The target is the S4 RNA-binding domain of tyrosine--tRNA ligase from Malacoplasma penetrans. Its binding site consists of a strand near the end of the chain and a neighboring helix, and the binder is an 89-residue miniprotein. All structures and outcomes here are computed, with no binding measured in the laboratory.

Target sequence: YSIANILVVTKLSPSKAESRRLITSNAVSVNETKITDVNTKLEDLKIDQTNFTLHKGKKNHIKVII

Starting binder: DDDDDDDDDDDNTVVLFPDSDNGIMIPIYLRKGKLEEVTLFENNQEKKAYEVTDANRKNFKKEAKKFVKEVVKDKKIRKKVIKFIKKVR

Structure prediction before any mutation:
């Protein structure tokens, strides 16, 4: 699962194009890890892939459960 | 309004039910533990959604289960999603 897709599914981003833009502007984090590569996949992050928090900017976040 | 947690940005949770074999994802959106929306994604595109309104809030769980039965064709993921919806308040 790409982080760009997860941003769309969680509604933090309206499209994959906007997701890529958010990632390149350093606005996206998973737990405490900033996502800087638009091709980053969830499995690349060495985290609990069944329960994590996705952040957009300073104030927006959503808990993701798989 | 200084209620500590504006409804839009607090206690939001999504539970994802993936079926990678068919390119399907069923996100279930919760706010403050309450069911707010069920969607169907196919090939990473939202195809159908059912969301809570003031008019359907009392019956939303029942209607959400009906929505899932109607739009999710894969029996395995459909059963998992409906089972989860039954547990949500």

In the starting model, the binder's first strand pairs with the target's strand through backbone hydrogen bonds from binder Asn12, Val14 and Leu16 to target Lys63 and Ile65. Binder Leu16, Pro27, Tyr29 and Phe41 gather around Val9 of the target's helix. Each step makes substitutions in the best binder so far, called the reference, and is compared with it.

Q: What happens on changing valine 14 to alanine in the first strand?

A: Predicted binding is essentially unchanged, and the reference stays. Val14 lies against target Thr10, Ile62 and Val64. Alanine reaches only Ile62 but keeps the backbone hydrogen bonds to Lys63 and Ile65, suggesting that a smaller side chain is tolerable while the strands stay paired.

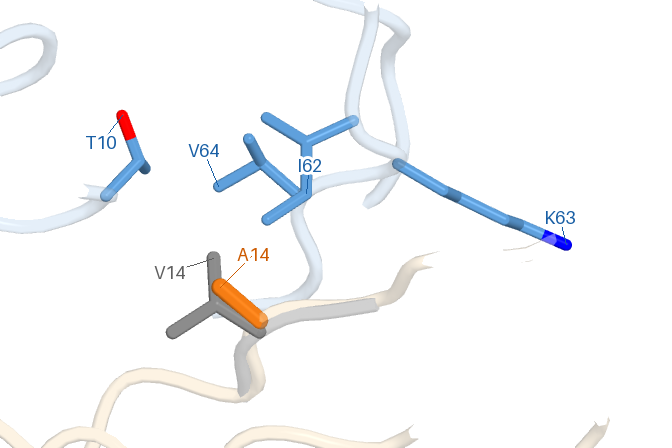
Valine 14 to alanine, with the old side chain gray, the new one orange, and target Thr10, Ile62, Lys63 and Val64 blue. Throughout, dashed lines are the polar contacts of just the one model drawn; the text goes by what most predictions agree on, which may be fewer bonds.

Q: How does the design fare with asparagine 12 to histidine, leucine 16 to phenylalanine, proline 18 to isoleucine and phenylalanine 41 to arginine?

A: It ranks worse and is dropped. In the first strand, His12 and Phe16 keep their predecessors' contacts, while Ile18 retains target Tyr1 but loses Ile66. In the third strand, Arg41 still meets target Val9, but places a charge beside a nonpolar side chain. Either difference could matter, and neither is tested alone.

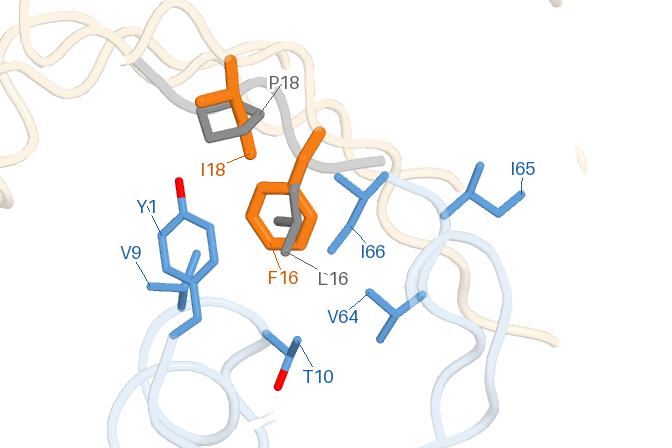
Leucine 16 to phenylalanine and proline 18 to isoleucine, beside target Tyr1, Val9, Val64 and Ile66.

Q: What is the effect of aspartate 3 to serine, in the binder's acidic N-terminal tail?

A: The ranking is about the same, so the substitution is not kept. Neither residue has a lasting contact with the target.

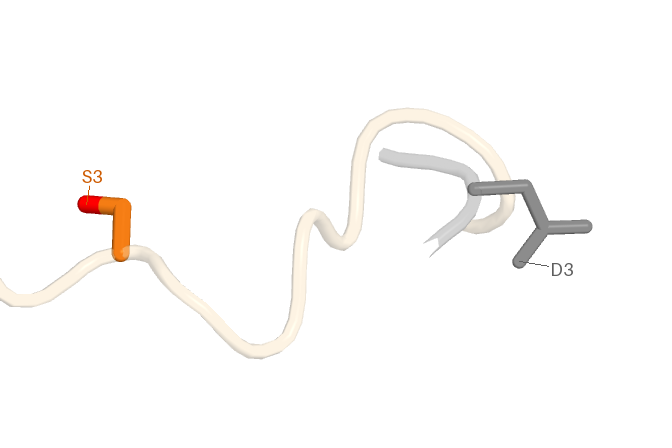
Aspartate 3 to serine, with the old binder laid onto the new pose and no target residue near enough to draw.

Q: What follows from asparagine 44 to glutamine, in a binder loop?

A: The modelled interface holds level, and Asn44 stays. Both amides rest against target Asn5, and the longer glutamine adds a hydrogen bond to target Lys16. That bond may be worth little because water competes for the same groups.

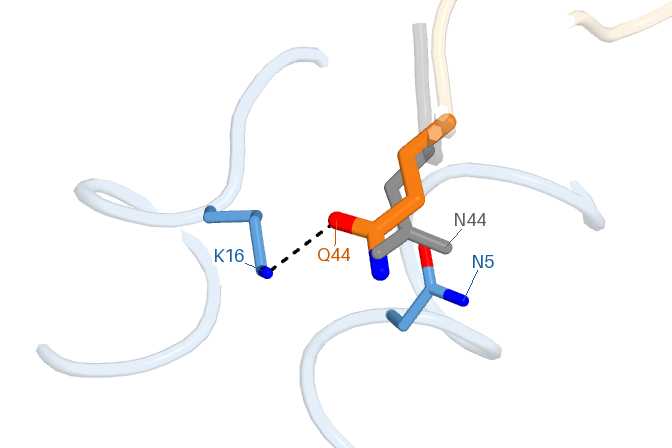
Asparagine 44 to glutamine, with target Asn5 and Lys16.

Q: How does isoleucine 26 to valine, in the second strand, compare with the reference?

A: It is computed to be about neutral and is not adopted. Neither side chain engages the target steadily, so shortening it removes no interface contact.

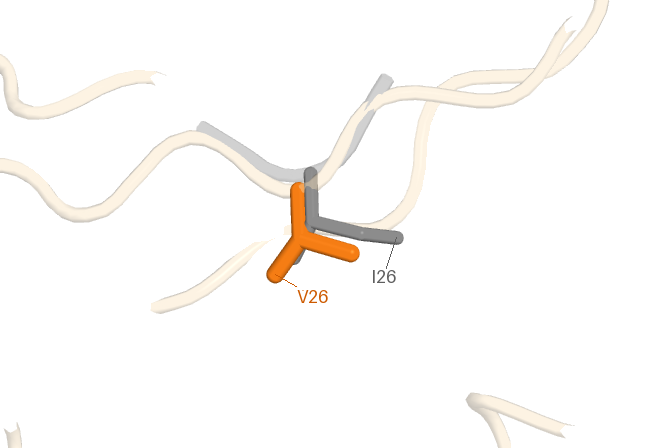
Isoleucine 26 to valine, with no target residue within drawing range.

Q: What does aspartate 6 to phenylalanine do in the tail?

A: Predicted binding is much the same, and the reference stands. The aromatic ring offers more nonpolar surface, but like the aspartate it finds no stable partner on the target in this variant.

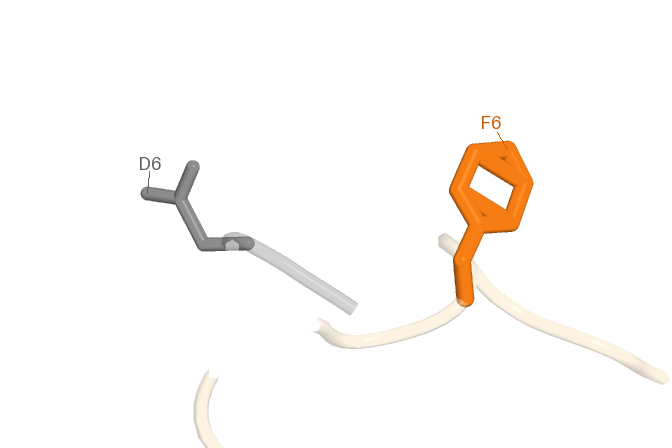
Aspartate 6 to phenylalanine, with the old binder laid onto the new pose and no target residue close by.

Q: What comes of combining aspartate 2 to asparagine, aspartate 3 to serine, aspartate 4 to phenylalanine and aspartate 6 to phenylalanine?

A: This step gives a predicted gain and becomes the reference. None of these aspartates holds a steady contact. Afterward, Ser3 grazes target Lys56 and Phe6 brushes target His61 and Ile62, while Asn2 and Phe4 remain unengaged. Such faint contacts hardly explain the result, though a less acidic, more hydrophobic tail may settle near the target more readily. Ser3 and Phe6 are each neutral alone, so the credit stays with the group.

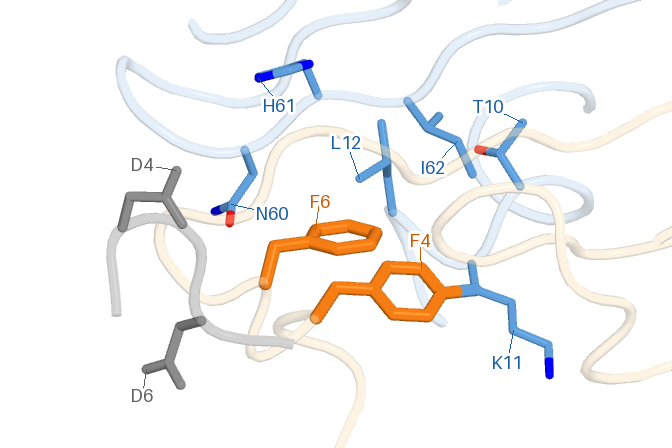
Aspartates 4 and 6 to phenylalanine, with the old binder laid onto the new pose, near target Thr10, Lys11, Leu12, Asn60, His61 and Ile62.

Q: What is the outcome of phenylalanine 4 to aspartate, leucine 16 to arginine, tyrosine 29 to lysine and glutamate 46 to arginine?

A: The predicted loss is large, and the set is discarded. The binder can no longer be placed reliably, so only the old contacts offer clues. Leu16 sits among target Val9, Val64 and Ile66, a nonpolar patch likely to disfavor arginine. Tyr29, in the second strand, hydrogen-bonds to the backbone of target Val9 and leans on Thr10 and Lys11, a role lysine probably fills poorly. Binder Phe4 and Glu46 have no steady contacts in the reference.

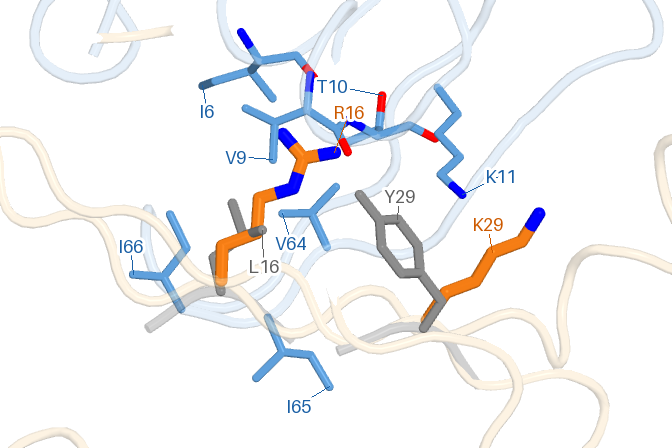
Leucine 16 to arginine and tyrosine 29 to lysine, laid onto the earlier pose, with target Val9, Thr10, Lys11, Val64 and Ile66.

Q: How do asparagine 12 to histidine, serine 20 to alanine, proline 27 to glutamine and phenylalanine 41 to tyrosine work together?

A: The modelled interface deteriorates sharply, and none is kept. His12 retains the backbone bond to target Lys63 but leaves Ile62, and Ala20 loses the serine's hydrogen bond to target Tyr1. The more polar Gln27 and Tyr41 only skim target Val9, where their predecessors fit closely. Although binder Met25 picks up Val9, Asp10 loses target His61 and Val14 loses target Val64. The damage appears to be distributed.

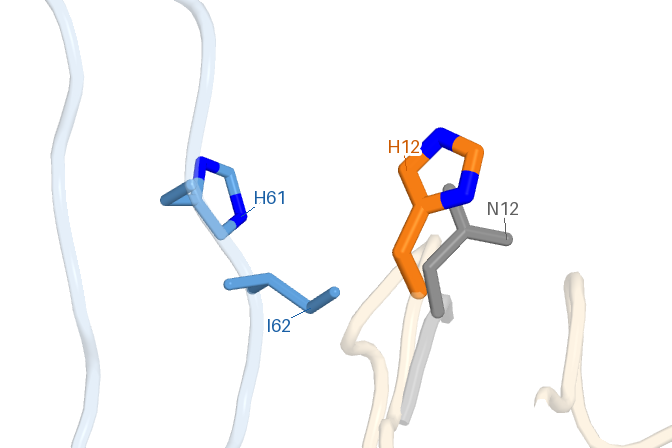
Asparagine 12 to histidine, beside target His61 and Ile62.

Q: What about proline 18 to methionine alone?

A: It ranks far worse, so Pro18 stays. Methionine still touches target Tyr1 and Ile66, and binder Ser20 and Met25 even gain packing. Along the first strand, however, Asn12, Thr13 and Val14 lose their packing against target Ile62, Lys63 and Val64, respectively. Proline's compact, rigid ring may help seat the whole strand.

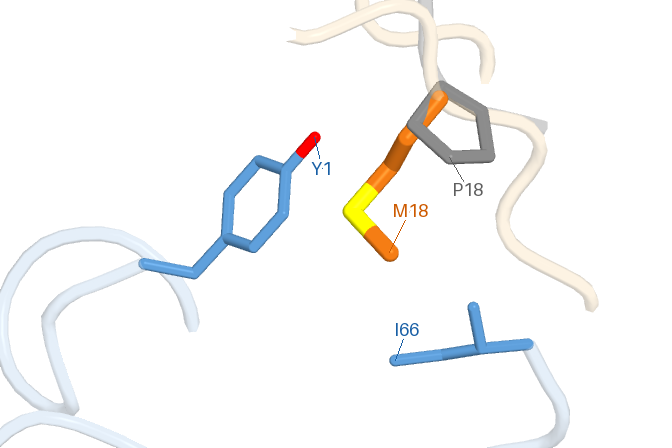
Proline 18 to methionine, with target Tyr1 and Ile66.

Q: What results from phenylalanine 4 to tryptophan, asparagine 12 to glutamine, proline 18 to serine and glutamate 46 to lysine?

A: Predicted binding is reduced, and the reference remains. Gln12 preserves the asparagine's contacts, and positions 4 and 46 have no lasting ones before or after. Ser18 adds a hydrogen bond to target Tyr1 but gives up Ile66. Elsewhere, binder Met25 gains target Val9, while Asp10 and Val14 lose target His61 and Val64. This fits a role for proline without isolating it.

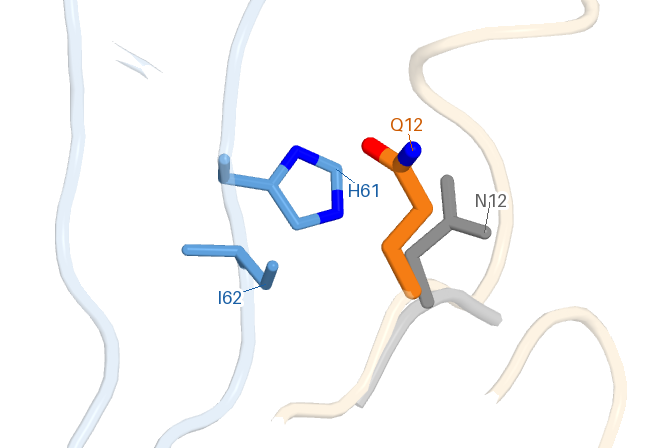
Asparagine 12 to glutamine, next to target His61 and Ile62.

Q: How does glutamate 37 to methionine, in the third strand, turn out?

A: The modelled interface improves, making this the new reference. Glu37 forms a salt bridge with target Lys11, which Met37 scarcely reaches, but binder Glu46 in the fourth strand takes over the bridge. Binder Phe6 also settles against target Ile62, while Asp10 lets go of target His61. The benefit probably comes from this rearrangement more than from any contact of the methionine itself.

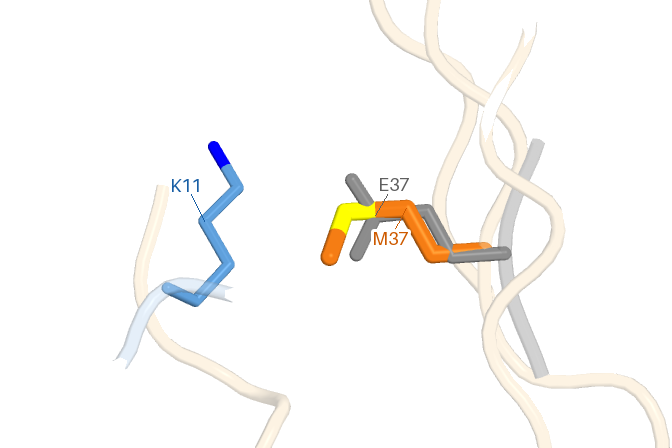
Glutamate 37 to methionine, with target Lys11.

Q: What happens with phenylalanine 6 to tyrosine, aspartate 7 to glutamate, tyrosine 29 to glutamate and phenylalanine 41 to aspartate?

A: The combination is computed to be highly unfavorable and is rejected. No dependable binding arrangement emerges. In the reference, Phe6 nestles among target Thr10, Lys11, Leu12, Asn60 and Ile62, and Asp7 hydrogen-bonds to Asn60. Tyr29 and Phe41 cover the target around Val9. Replacing those two rings with carboxylates, which are costly to remove from water, is a plausible cause, though the tail substitutions may contribute.

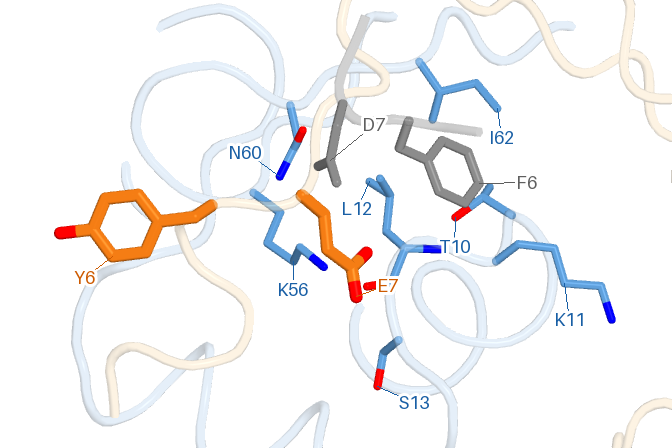
Phenylalanine 6 to tyrosine and aspartate 7 to glutamate, laid onto the earlier pose, near target Thr10, Lys11, Leu12, Asn60 and Ile62.

Q: Where do valine 14 to serine, valine 15 to serine, leucine 16 to methionine and methionine 25 to isoleucine leave the design?

A: It ranks far worse and is set aside. The binder docks differently, without the backbone pairing at positions 14 and 16. Ser14 leaves the target, and Ser15 trades packing against target Ile65 for a hydrogen bond to Tyr1. Met16 keeps target Val9 but exchanges Val64 and Ile66 for Asn5, while position 25 moves from target Tyr1 to Ile66. Since alanine is tolerated at 14, small size there is an unlikely explanation by itself. Two adjacent serines may weaken both the strand and its nonpolar contacts.

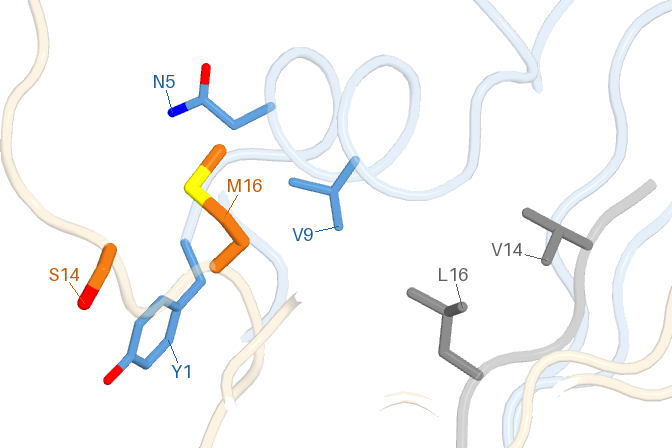
Leucine 16 to methionine and valine 14 to serine, with the old binder laid onto the new pose, beside target Tyr1, Asn5 and Val9.

Q: What is the effect of aspartate 1 to threonine, asparagine 12 to tyrosine, valine 14 to glutamate and tyrosine 29 to isoleucine?

A: Predicted binding is greatly reduced, so the reference holds. The binder shifts, and Tyr12 loses the backbone bond to target Lys63. Glu14 stays paired but loses target Val64 and brings a charge beside Ile62. Ile29 keeps only target Lys11, lacking the tyrosine's hydrogen bond to Val9 and contact with Thr10. Binder Phe6 also slips off Lys11. Position 1 stays clear of the target, making the other three the likelier causes.

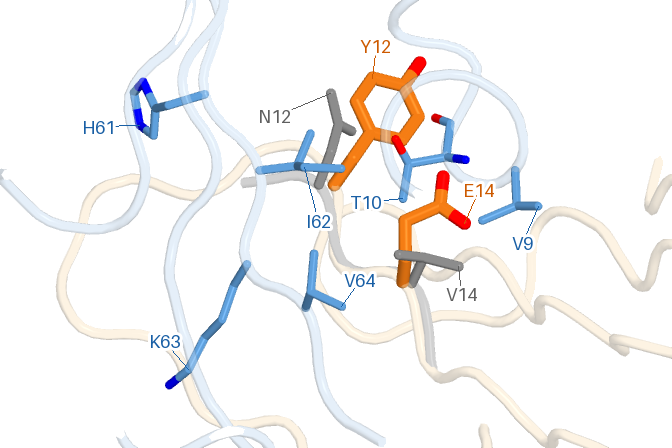
Valine 14 to glutamate and asparagine 12 to tyrosine, with target Thr10, Ile62, Lys63 and Val64.

Q: What does isoleucine 28 to leucine do in the second strand?

A: It ranks about level and is not carried forward. Neither isomer has a stable target contact. Binder Asp8 gains target Lys59 and Met25 loses target Tyr1, with no evident net effect.

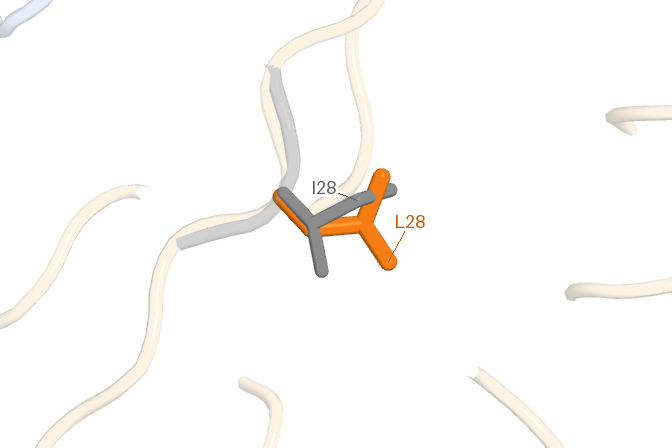
Isoleucine 28 to leucine, with no target residue near enough to show.

Q: How does the design respond to aspartate 7 to serine, asparagine 12 to glutamine, leucine 16 to phenylalanine and serine 20 to glutamine?

A: A large predicted loss rules this set out. Positions 7 and 20 lose their hydrogen bonds to target Asn60 and Tyr1. Gln12 keeps the existing contacts and Phe16 adds target Thr10, yet binder Val14 loses target Val64 and Phe6 loses target Lys11. The missing bonds, crowding by the larger ring, or both could be responsible.

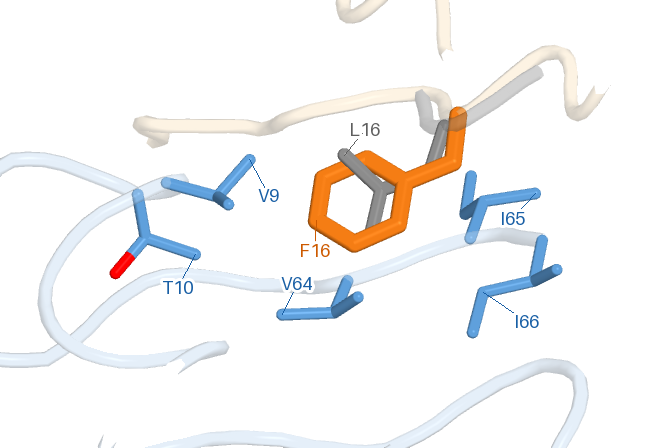
Leucine 16 to phenylalanine, among target Val9, Thr10, Val64, Ile65 and Ile66.

Q: What follows from leucine 30 to aspartate in the second strand?

A: It is computed to be strongly unfavorable, and Leu30 stays. The leucine has no steady target contact, yet the variant cannot be docked with confidence, so contacts do not explain the result. Leu30 may support the binder's own fold, which a charged residue poorly suited to strands could disturb.

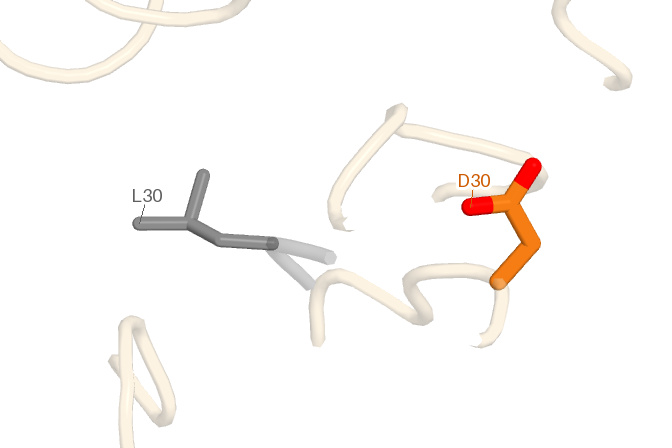
Leucine 30 to aspartate, laid onto the earlier pose, with no target residue in range.

The best design comes from the glutamate 37 to methionine step and also carries Asn2, Ser3, Phe4 and Phe6. It ranks far better than the start, and its interface is predicted with confidence.

Final binder: DNSFDFDDDDDNTVVLFPDSDNGIMIPIYLRKGKLEMVTLFENNQEKKAYEVTDANRKNFKKEAKKFVKEVVKDKKIRKKVIKFIKKVR

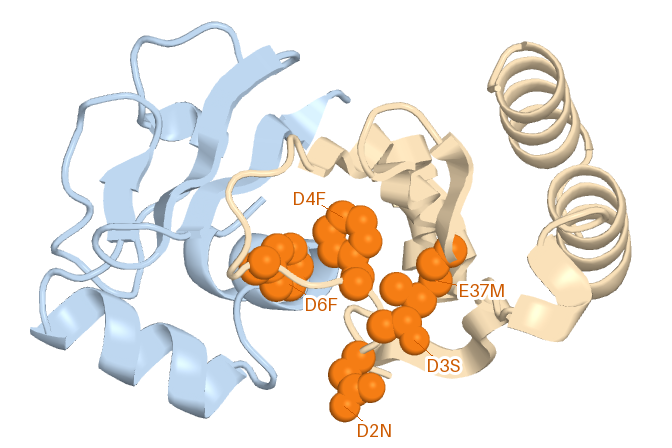
The final complex, with the target pale blue, the binder pale orange, and side chains that differ from the start as orange spheres.

For this target, the predictions favor a binder strand paired with target Lys63 and Ile65 through positions 12, 14 and 16. Binder position 14 suits a small nonpolar residue, valine or alanine. Leucine at 16 fits among target Val9, Val64 and Ile66, and proline is preferred at 18. Around the target's helix, the favored arrangement has nonpolar Pro27 and Phe41 on the binder, with Tyr29 supplying both a ring and a hydrogen bond.

At the edges, the predictions favor a less acidic tail whose Phe4 and Phe6 reach target Ile62, hydrogen bonds from binder Asp7 and Ser20 to target Asn60 and Tyr1, and methionine at 37 with Glu46 bridging to target Lys11. They argue against methionine at 18 and aspartate at 30, each tested alone. On the weaker evidence of combined substitutions, they also discourage charged or more polar replacements at binder positions 14, 15, 16, 27, 29 and 41.